The starting design is a 124-residue nanobody that sits against a helical surface and a neighbouring loop of the Nop domain of nucleolar protein 58 from Lodderomyces elongisporus. All structures and binding outcomes here are computer predictions, not measurements.

Target sequence: IAPNLTAMVGDLVGARFIAHAGSLTSLAKAPASTIQILGAEKALFRALKTKHDTPKYGIIYHASLVGQASGKNKGRIARTLAAKAALSVRYDCFDEERDDSDSFGLDNRGKVESRLSKLEG

Starting design: QVQLQESGGGLVQAGGSLRLSCTTSGRTFDILLISWFRQAPGEEREFVGAIFLALGRIYYADSVKGRFTISRDNAKNTFYLQMNSLKTEDTAVYYCAALDGRGLEDPRVEMNYWGQGTQVTVSS

Computed backbone of the complex, before any changes:
Amino acid sequence: IAPNLTAMVGDLVGARFIAHAGSLTSLAKAPASTIQILGAEKALFRALKTKHDTPKYGIIYHASLVGQASGKNKGRIARTLAAKAALSVRYDCFDEERDDSDSFGLDNRGKVESRLSKLEG
Amino acid sequence: QVQLQESGGGLVQAGGSLRLSCTTSGRTFDILLISWFRQAPGEEREFVGAIFLALGRIYYADSVKGRFTISRDNAKNTFYLQMNSLKTEDTAVYYCAALDGRGLEDPRVEMNYWGQGTQVTVSS
Repeated sequence: IAPNLTAMVGDLVGARFIAHAGSLTSLAKAPASTIQILGAEKALFRALKTKHDTPKYGIIYHASLVGQASGKNKGRIARTLAAKAALSVRYDCFDEERDDSDSFGLDNRGKVESRLSKLEG
Repeated sequence: QVQLQESGGGLVQAGGSLRLSCTTSGRTFDILLISWFRQAPGEEREFVGAIFLALGRIYYADSVKGRFTISRDNAKNTFYLQMNSLKTEDTAVYYCAALDGRGLEDPRVEMNYWGQGTQVTVSS
């Protein structure tokens, strides 16, 4: 249903994003920052109320690319992955010329992998 | 830039109601949430409530829960704070604020954009 999103974050994480947003269309309209912390809304609201630390990720934490990052870089990778996931899900949802392939998502995944390699090196 | 403008403040008797408006404009693409804060003289700014824009999820401070309601009008790019059963303790300058993705980089949540504030005075 969302091949380019799936290429970015995998079937399970992708399904959780869609379920949490309520629909593919709702997810596709969300900004990257929303995708980054989707699932961590209670923690974000608690941080607004008190002096708790800013949540860096929600559901996206479980994506393999975030899992591959060292602890110090997980937040930065989650932000980058969220940006590319947003582009990928918008492509899946709104691009009239798209085919059913995941090639756009795989290209964007490569960019996140390059960012990860640079940060970890 | 995002611009926020509050309106609707004023003087009201305890037990009364007042509705504040927050109109947003500018580069609103990456706005994660809209929040209301308030500040009484000599006090730290206090969280009142917030709406997470993508999901419409709303959260309130305990001190206002059940009395205040946040809503939005997407067509007007406007957010409302309906304040009922007002108490003298609710007297403050009320601020509308917005958080975008840059705010997630800070160790503590700091809102990226603030309105000018609107005075609410609750008399006994």

Numbering is sequential along each chain and follows no antibody scheme. Residues belong to the binder unless marked as the target's.

CDR1 lies near target Ser33 and Leu44. In CDR2, Phe52 rests against target Thr34, Ile37 and Glu41, while Ala50 and Tyr59 meet target Phe45. The framework reaches target Leu48 and Lys49. The CDR3 backbone hydrogen-bonds to target Thr54, and Glu105 and Arg108 form salt bridges with target Arg79 and Asp53, respectively.

## Mutant 1

Changing isoleucine 31 to leucine and aspartate 106 to serine makes the modelled interaction slightly stronger. Residue 31 grazes target Pro31 in both versions, and residue 106 keeps its backbone hydrogen bond to target Thr54, so the contacts do not explain the gain. Both substitutions enter the baseline, the best design so far, from which each new mutant is made.

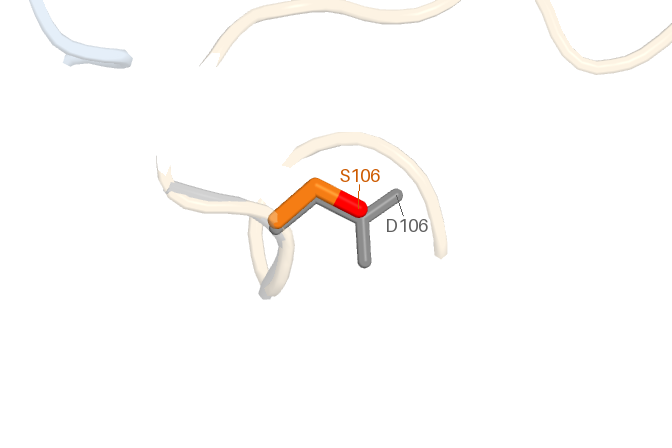
Aspartate 106 to serine, with the old side chain gray and the new one orange; target residues, blue in close-ups, are too distant to be drawn here. These views use one predicted model apiece and draw its polar contacts as dashes; the text counts only contacts that most of the models share.

## Mutant 2

With leucine 32 to isoleucine and arginine 57 to threonine, the modelled interaction gets stronger. Ile32 stays against target Ser33 but leaves target Thr34, and Thr57 gives up a faint contact with target His20. Elsewhere, Phe52 gains target Leu38 and Val109 gains target Leu44, while Ala54 eases off target Thr34. The added hydrophobic packing may account for the improvement, though neither substitution can be credited alone. Both are carried forward.

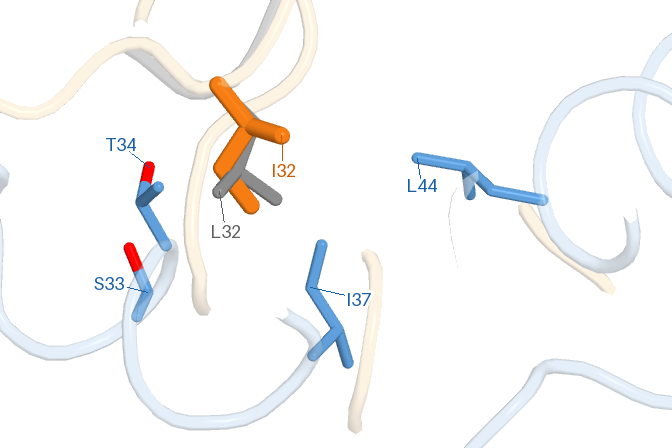
Leucine 32 to isoleucine, beside target Ser33, Thr34, Ile37 and Leu44.

## Mutant 3

Leucine 99 to methionine with glycine 103 to serine leaves the modelled interaction about the same. Methionine covers target Leu44 as leucine does, and residue 103 still only brushes target Thr54. Surrounding changes may offset one another: Phe52 reaches target Phe45, for example, while Arg108 loses its salt bridge. The baseline stands.

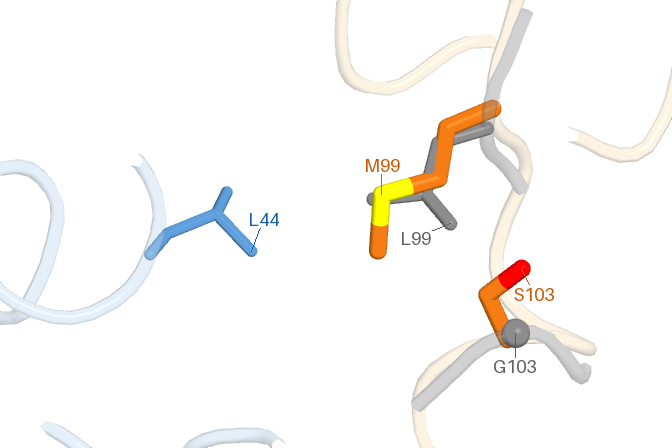
Leucine 99 to methionine and glycine 103 to serine, with target Leu44.

## Mutant 4

The modelled interaction gets weaker on changing leucine 55 to glycine and glutamate 105 to phenylalanine. Glycine has no side chain to replace the leucine's packing against target Leu38 and Glu41. Phe105 still lies against target Arg79 but cannot pair with its charge, and Arg108 loses its polar links to target Lys51, Asp53 and Thr54. Either substitution could be responsible, and neither is kept.

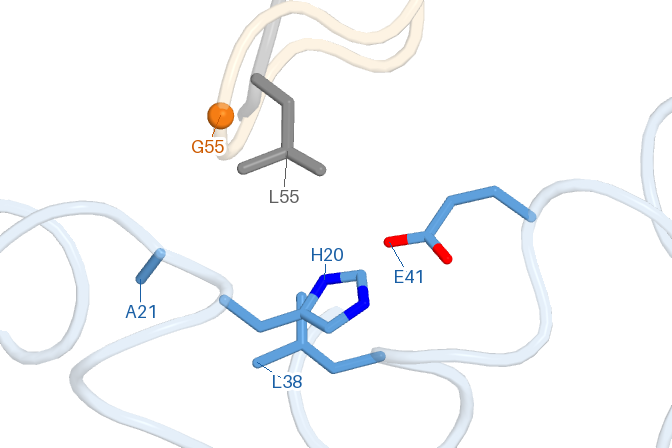
Leucine 55 to glycine, near target His20, Ala21, Leu38 and Glu41.

## Mutant 5

Alanine 54 to leucine and leucine 55 to threonine together give a slightly stronger modelled interaction. Where alanine only skims target Thr34, Leu54 fits among target Ala21, Ser26, Ala30, Thr34 and Leu38, a patch of small or nonpolar residues suited to an aliphatic side chain. The shorter Thr55 retains only light contact with target Leu38 and Glu41, so the gain at 54 plausibly outweighs a loss at 55. This mutant becomes the baseline.

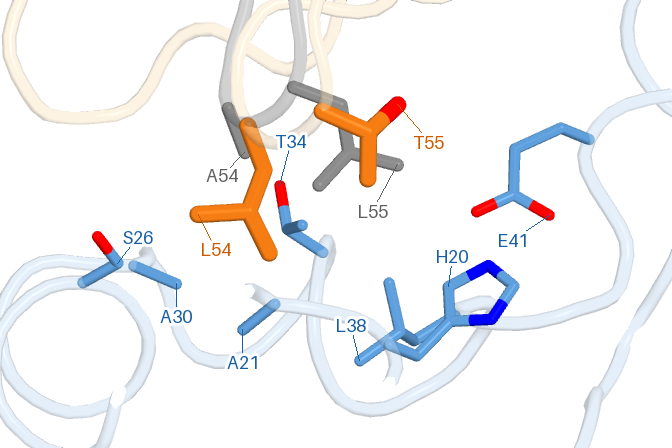
Alanine 54 to leucine and leucine 55 to threonine, with target residues including Ala21, Thr34, Leu38 and Glu41.

## Mutant 6

Changing arginine 108 to tyrosine makes little difference to the modelled interaction. The ring preserves packing against target Lys51 and His52, and the backbone still bonds to target Thr54. The salt bridge to target Asp53 and the hydrogen bond to the backbone of target Lys51 disappear, which suggests that they add little. The baseline keeps arginine.

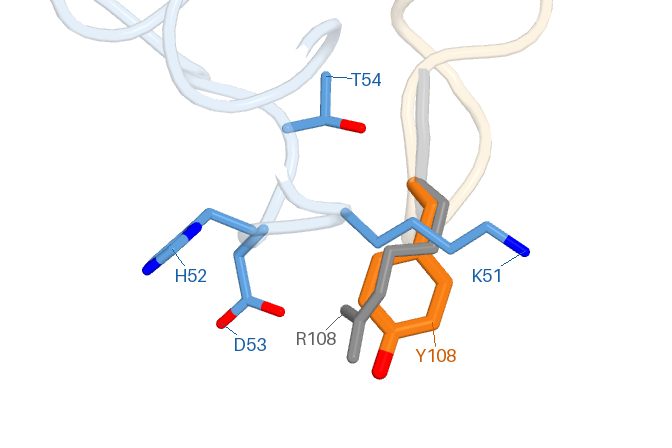
Arginine 108 to tyrosine, beside target Lys51, His52, Asp53 and Thr54.

## Mutant 7

After aspartate 30 to glutamate and serine 106 to asparagine, the modelled interaction is essentially unchanged. Residue 30 remains at the fringe, near target Pro31 and Ser33. Residue 106 holds target Thr54 through its backbone, which asparagine supplies just as serine does. Neither substitution is adopted.

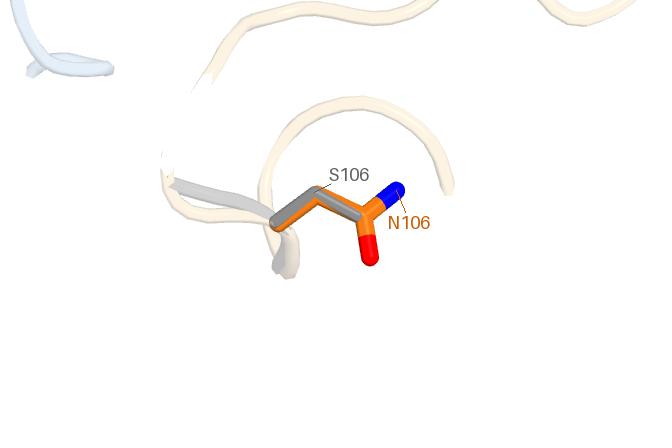
Serine 106 to asparagine, with no target residue near enough to draw.

## Mutant 8

Glutamate 105 to tyrosine with arginine 108 to proline keeps the modelled interaction roughly level. The salt bridges to target Arg79 and Asp53 are lost, as are the hydrogen bonds from residues 106 to 108 to target Thr54. Tyr105 may compensate, since it lies against target Ser33, Gln36 and Arg79 and hydrogen-bonds to that glutamine. The baseline is retained.

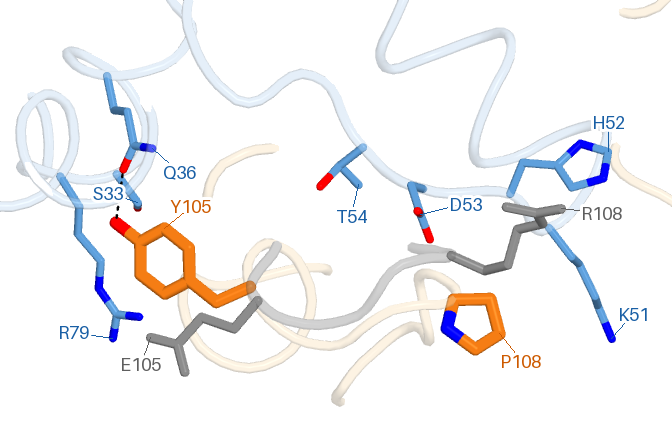
Glutamate 105 to tyrosine and arginine 108 to proline, with target residues including Gln36, His52, Thr54 and Arg79.

## Mutant 9

Phenylalanine 29 to valine and threonine 55 to tyrosine make the modelled interaction weaker. Residue 29 hardly meets target Pro31 either way. Tyr55 adds packing and hydrogen bonds to target His20 and Glu41, but Phe52 loses target Leu38 and Leu44, and Leu54 loses target Ala21. The large ring may gain its contacts at the expense of more valuable ones, although its effect is not isolated. The pair is dropped.

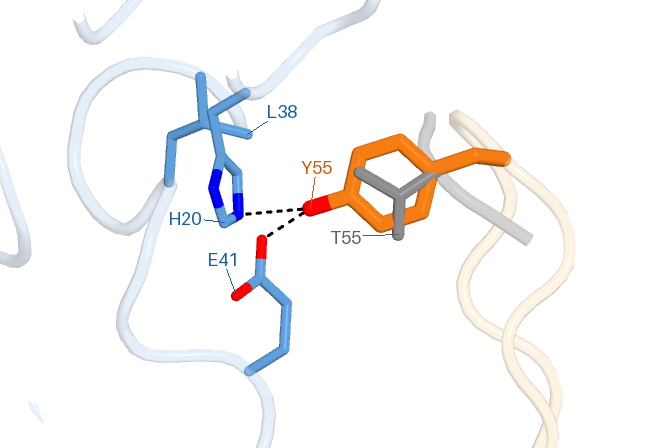
Threonine 55 to tyrosine, beside target His20, Leu38 and Glu41.

## Mutant 10

The modelled interaction holds about steady with phenylalanine 29 to serine and leucine 31 to glutamine. Both positions make only glancing contact around target Pro31, before and after, so polar replacements probably have little packing to forfeit. This tolerance at 29 points to Tyr55 as the likelier cause of the previous loss. The baseline does not change.

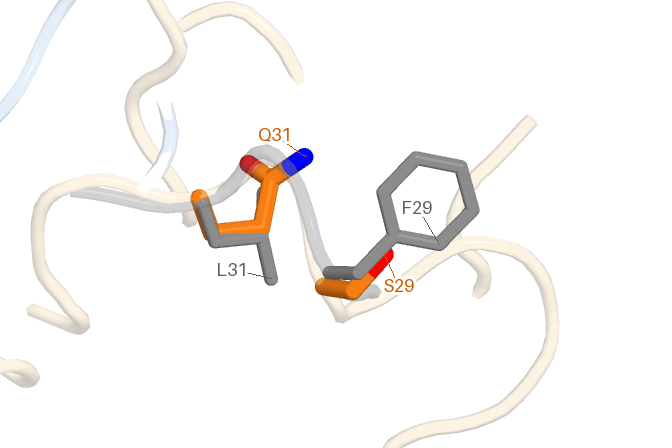
Phenylalanine 29 to serine and leucine 31 to glutamine, with no target residue within drawing range.

## Mutant 11

Combining phenylalanine 52 to valine with arginine 108 to glutamine gives a weaker modelled interaction. The phenyl ring spans target Thr34, Ile37, Leu38, Glu41 and Leu44, whereas valine reaches only target Glu41 and Phe45. Gln108 loses the salt bridge to target Asp53, but mutant 6 tolerates that loss, so the missing ring is the more probable cause. Neither substitution goes forward.

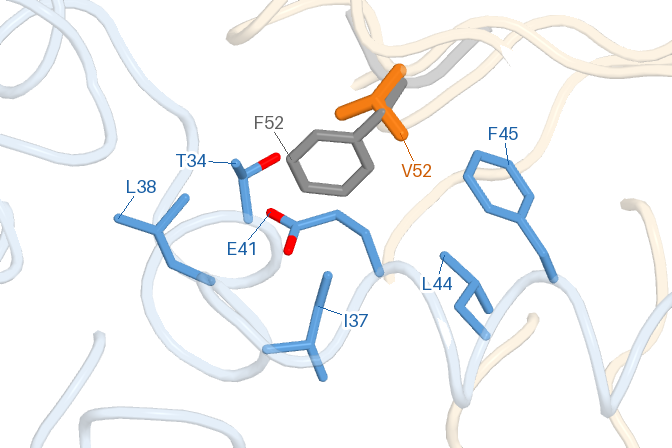
Phenylalanine 52 to valine, among target Thr34, Ile37, Leu38, Glu41, Leu44 and Phe45.

## Mutant 12

Proline 107 to lysine has no clear effect on the modelled interaction. Lysine preserves the backbone hydrogen bonds to target Thr54 and adds a salt bridge to target Asp53. Charge pairs on a surface loop compete with water, which may be why this one brings no benefit. Proline stays in the baseline.

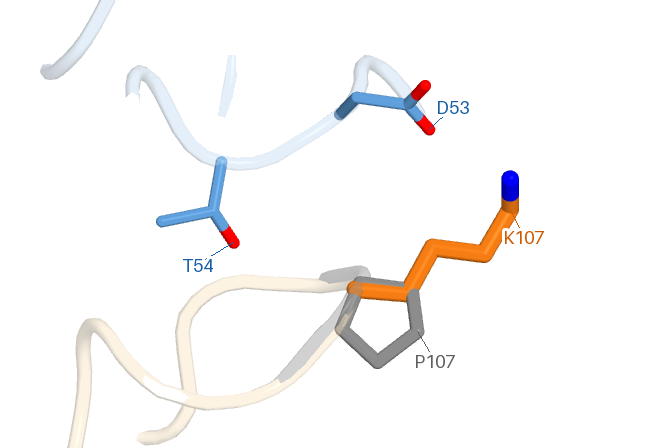
Proline 107 to lysine, beside target Asp53 and Thr54.

## Mutant 13

With tyrosine 59 to phenylalanine and arginine 108 to serine, the modelled interaction stays much as it is. Phe59 still meets target Phe45, suggesting that the hydroxyl is dispensable. Ser108 gives up nearly all the arginine's contacts with target residues 51 to 54, a further sign that this side chain matters little. The pair is not retained.

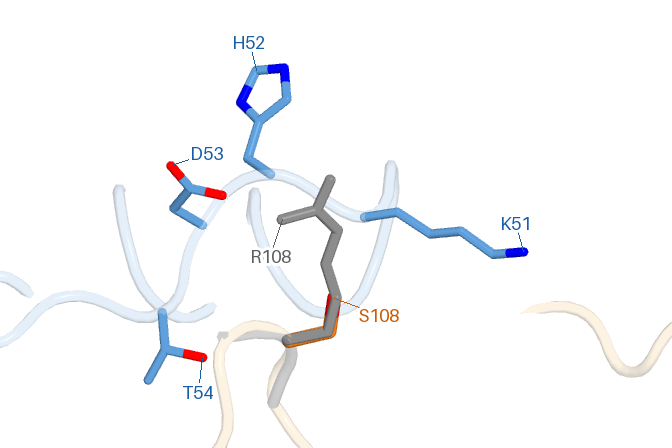
Arginine 108 to serine, near target Lys51, His52, Asp53 and Thr54.

## Mutant 14

Serine 106 to glutamine and proline 107 to asparagine yield a modelled interaction comparable to the baseline's. Both positions keep their hydrogen bonds to target Thr54, as expected for contacts made by the binder's main chain. The baseline remains in place.

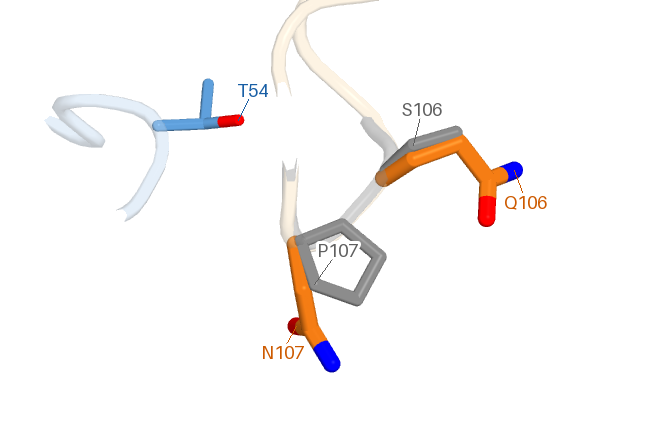
Serine 106 to glutamine and proline 107 to asparagine, beside target Thr54.

## Mutant 15

Pairing tyrosine 59 to phenylalanine with serine 106 to asparagine scarcely moves the modelled interaction. Phe59 adds target Glu41 and Lys42 to its contact with target Phe45, and Asn106 keeps the backbone bond to target Thr54. Phe52 slips off target Leu38, perhaps cancelling any gain. Neither substitution is kept.

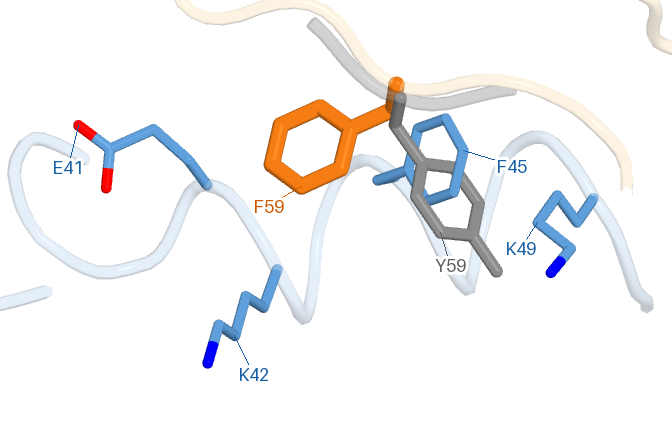
Tyrosine 59 to phenylalanine, with target Glu41, Lys42, Phe45 and Lys49.

## Mutant 16

Alanine 50 to tyrosine makes the modelled interaction slightly stronger. Alanine touches only target Phe45, while tyrosine covers target Phe45 and Leu48 and hydrogen-bonds to the backbone of target Glu41. The ring appears to fill spare room over this hydrophobic helix face. Leu33 and Leu99 lose contact with target Leu48 and Leu44, respectively, which may limit the gain. Tyr50 joins the baseline.

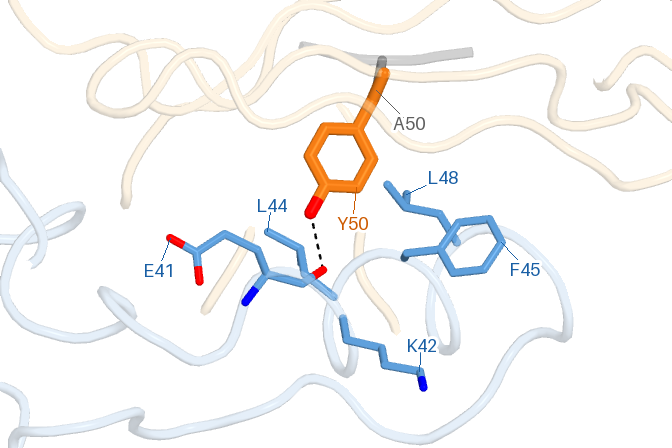
Alanine 50 to tyrosine, among target Glu41, Lys42, Leu44, Phe45 and Leu48.

## Mutant 17

On changing phenylalanine 52 to tyrosine and arginine 108 to threonine, the modelled interaction gets far weaker. Tyr52 keeps only target Glu41, losing target Thr34, Ile37, Leu38 and Leu44. Thr108 leaves target Lys51 but retains the backbone bond to target Thr54. Given the earlier tolerance at 108, the likely cause is the added hydroxyl at 52, which may not fit a snug, largely nonpolar site. Both substitutions are discarded.

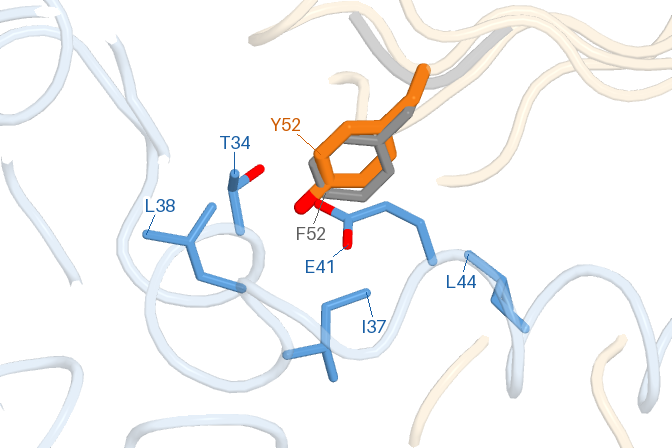
Phenylalanine 52 to tyrosine, with target Thr34, Ile37, Leu38, Glu41 and Leu44.

## Mutant 18

Tyrosine 59 to arginine weakens the modelled interaction. Arginine still meets target Lys42 and Phe45, but loses contact with target Glu41 despite their opposite charges. Removing a ring from target Phe45 and placing a positive charge beside target Lys42 could both contribute. The baseline keeps tyrosine.

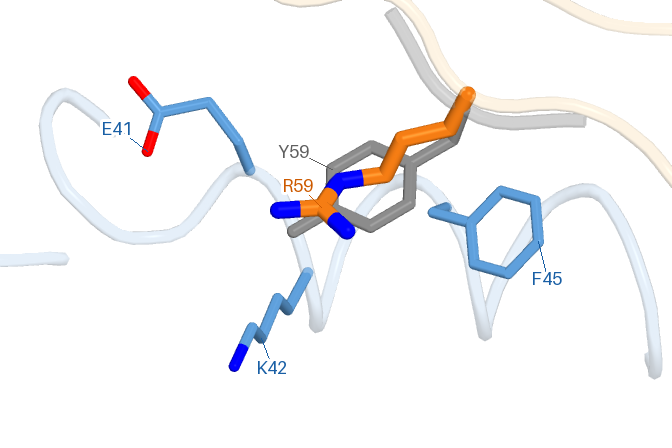
Tyrosine 59 to arginine, beside target Glu41, Lys42 and Phe45.

## The resulting design

Mutant 16 is the best overall, with a modelled interaction far stronger than the starting design's. It carries Leu31, Ile32, Tyr50, Leu54, Thr55, Thr57 and Ser106, and its interface is predicted with confidence.

Final sequence: QVQLQESGGGLVQAGGSLRLSCTTSGRTFDLILISWFRQAPGEEREFVGYIFLLTGTIYYADSVKGRFTISRDNAKNTFYLQMNSLKTEDTAVYYCAALDGRGLESPRVEMNYWGQGTQVTVSS

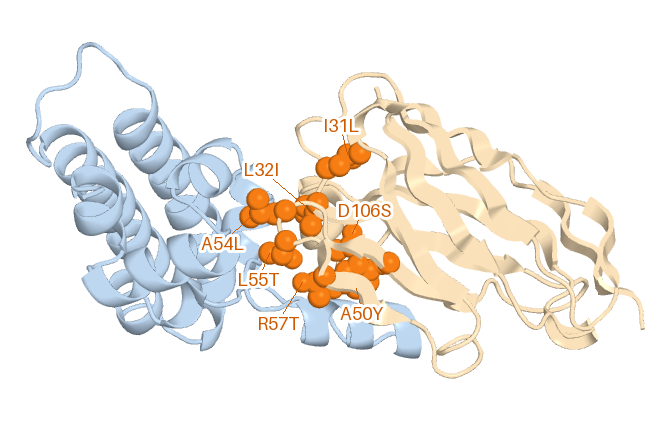
The whole final complex, with the target pale blue, the binder pale orange and side chains that differ from the start as orange spheres.

## What the predictions favor

The predictions favor close hydrophobic packing of CDR2 against the target's helical surface. Phenylalanine at 52 appears central, lying against target Ile37, Leu38 and Leu44. Around it, the preferred residues are tyrosine at 50 over target Phe45 and Leu48, tyrosine or phenylalanine at 59, and leucine at 54 paired with threonine at 55. Ile32 and Thr57 are also favored, though only tested together.

CDR3 holds target Thr54 mainly through its backbone, so positions 106 to 108 accept varied side chains, and salt bridges to target Asp53 bring little predicted benefit. Positions 29 to 31 are peripheral.

The model disfavors arginine at 59. On the less direct evidence of paired substitutions, it also argues against glycine at 55 combined with phenylalanine at 105, a bulky tyrosine at 55, and above all shrinking Phe52 or adding a hydroxyl to its ring.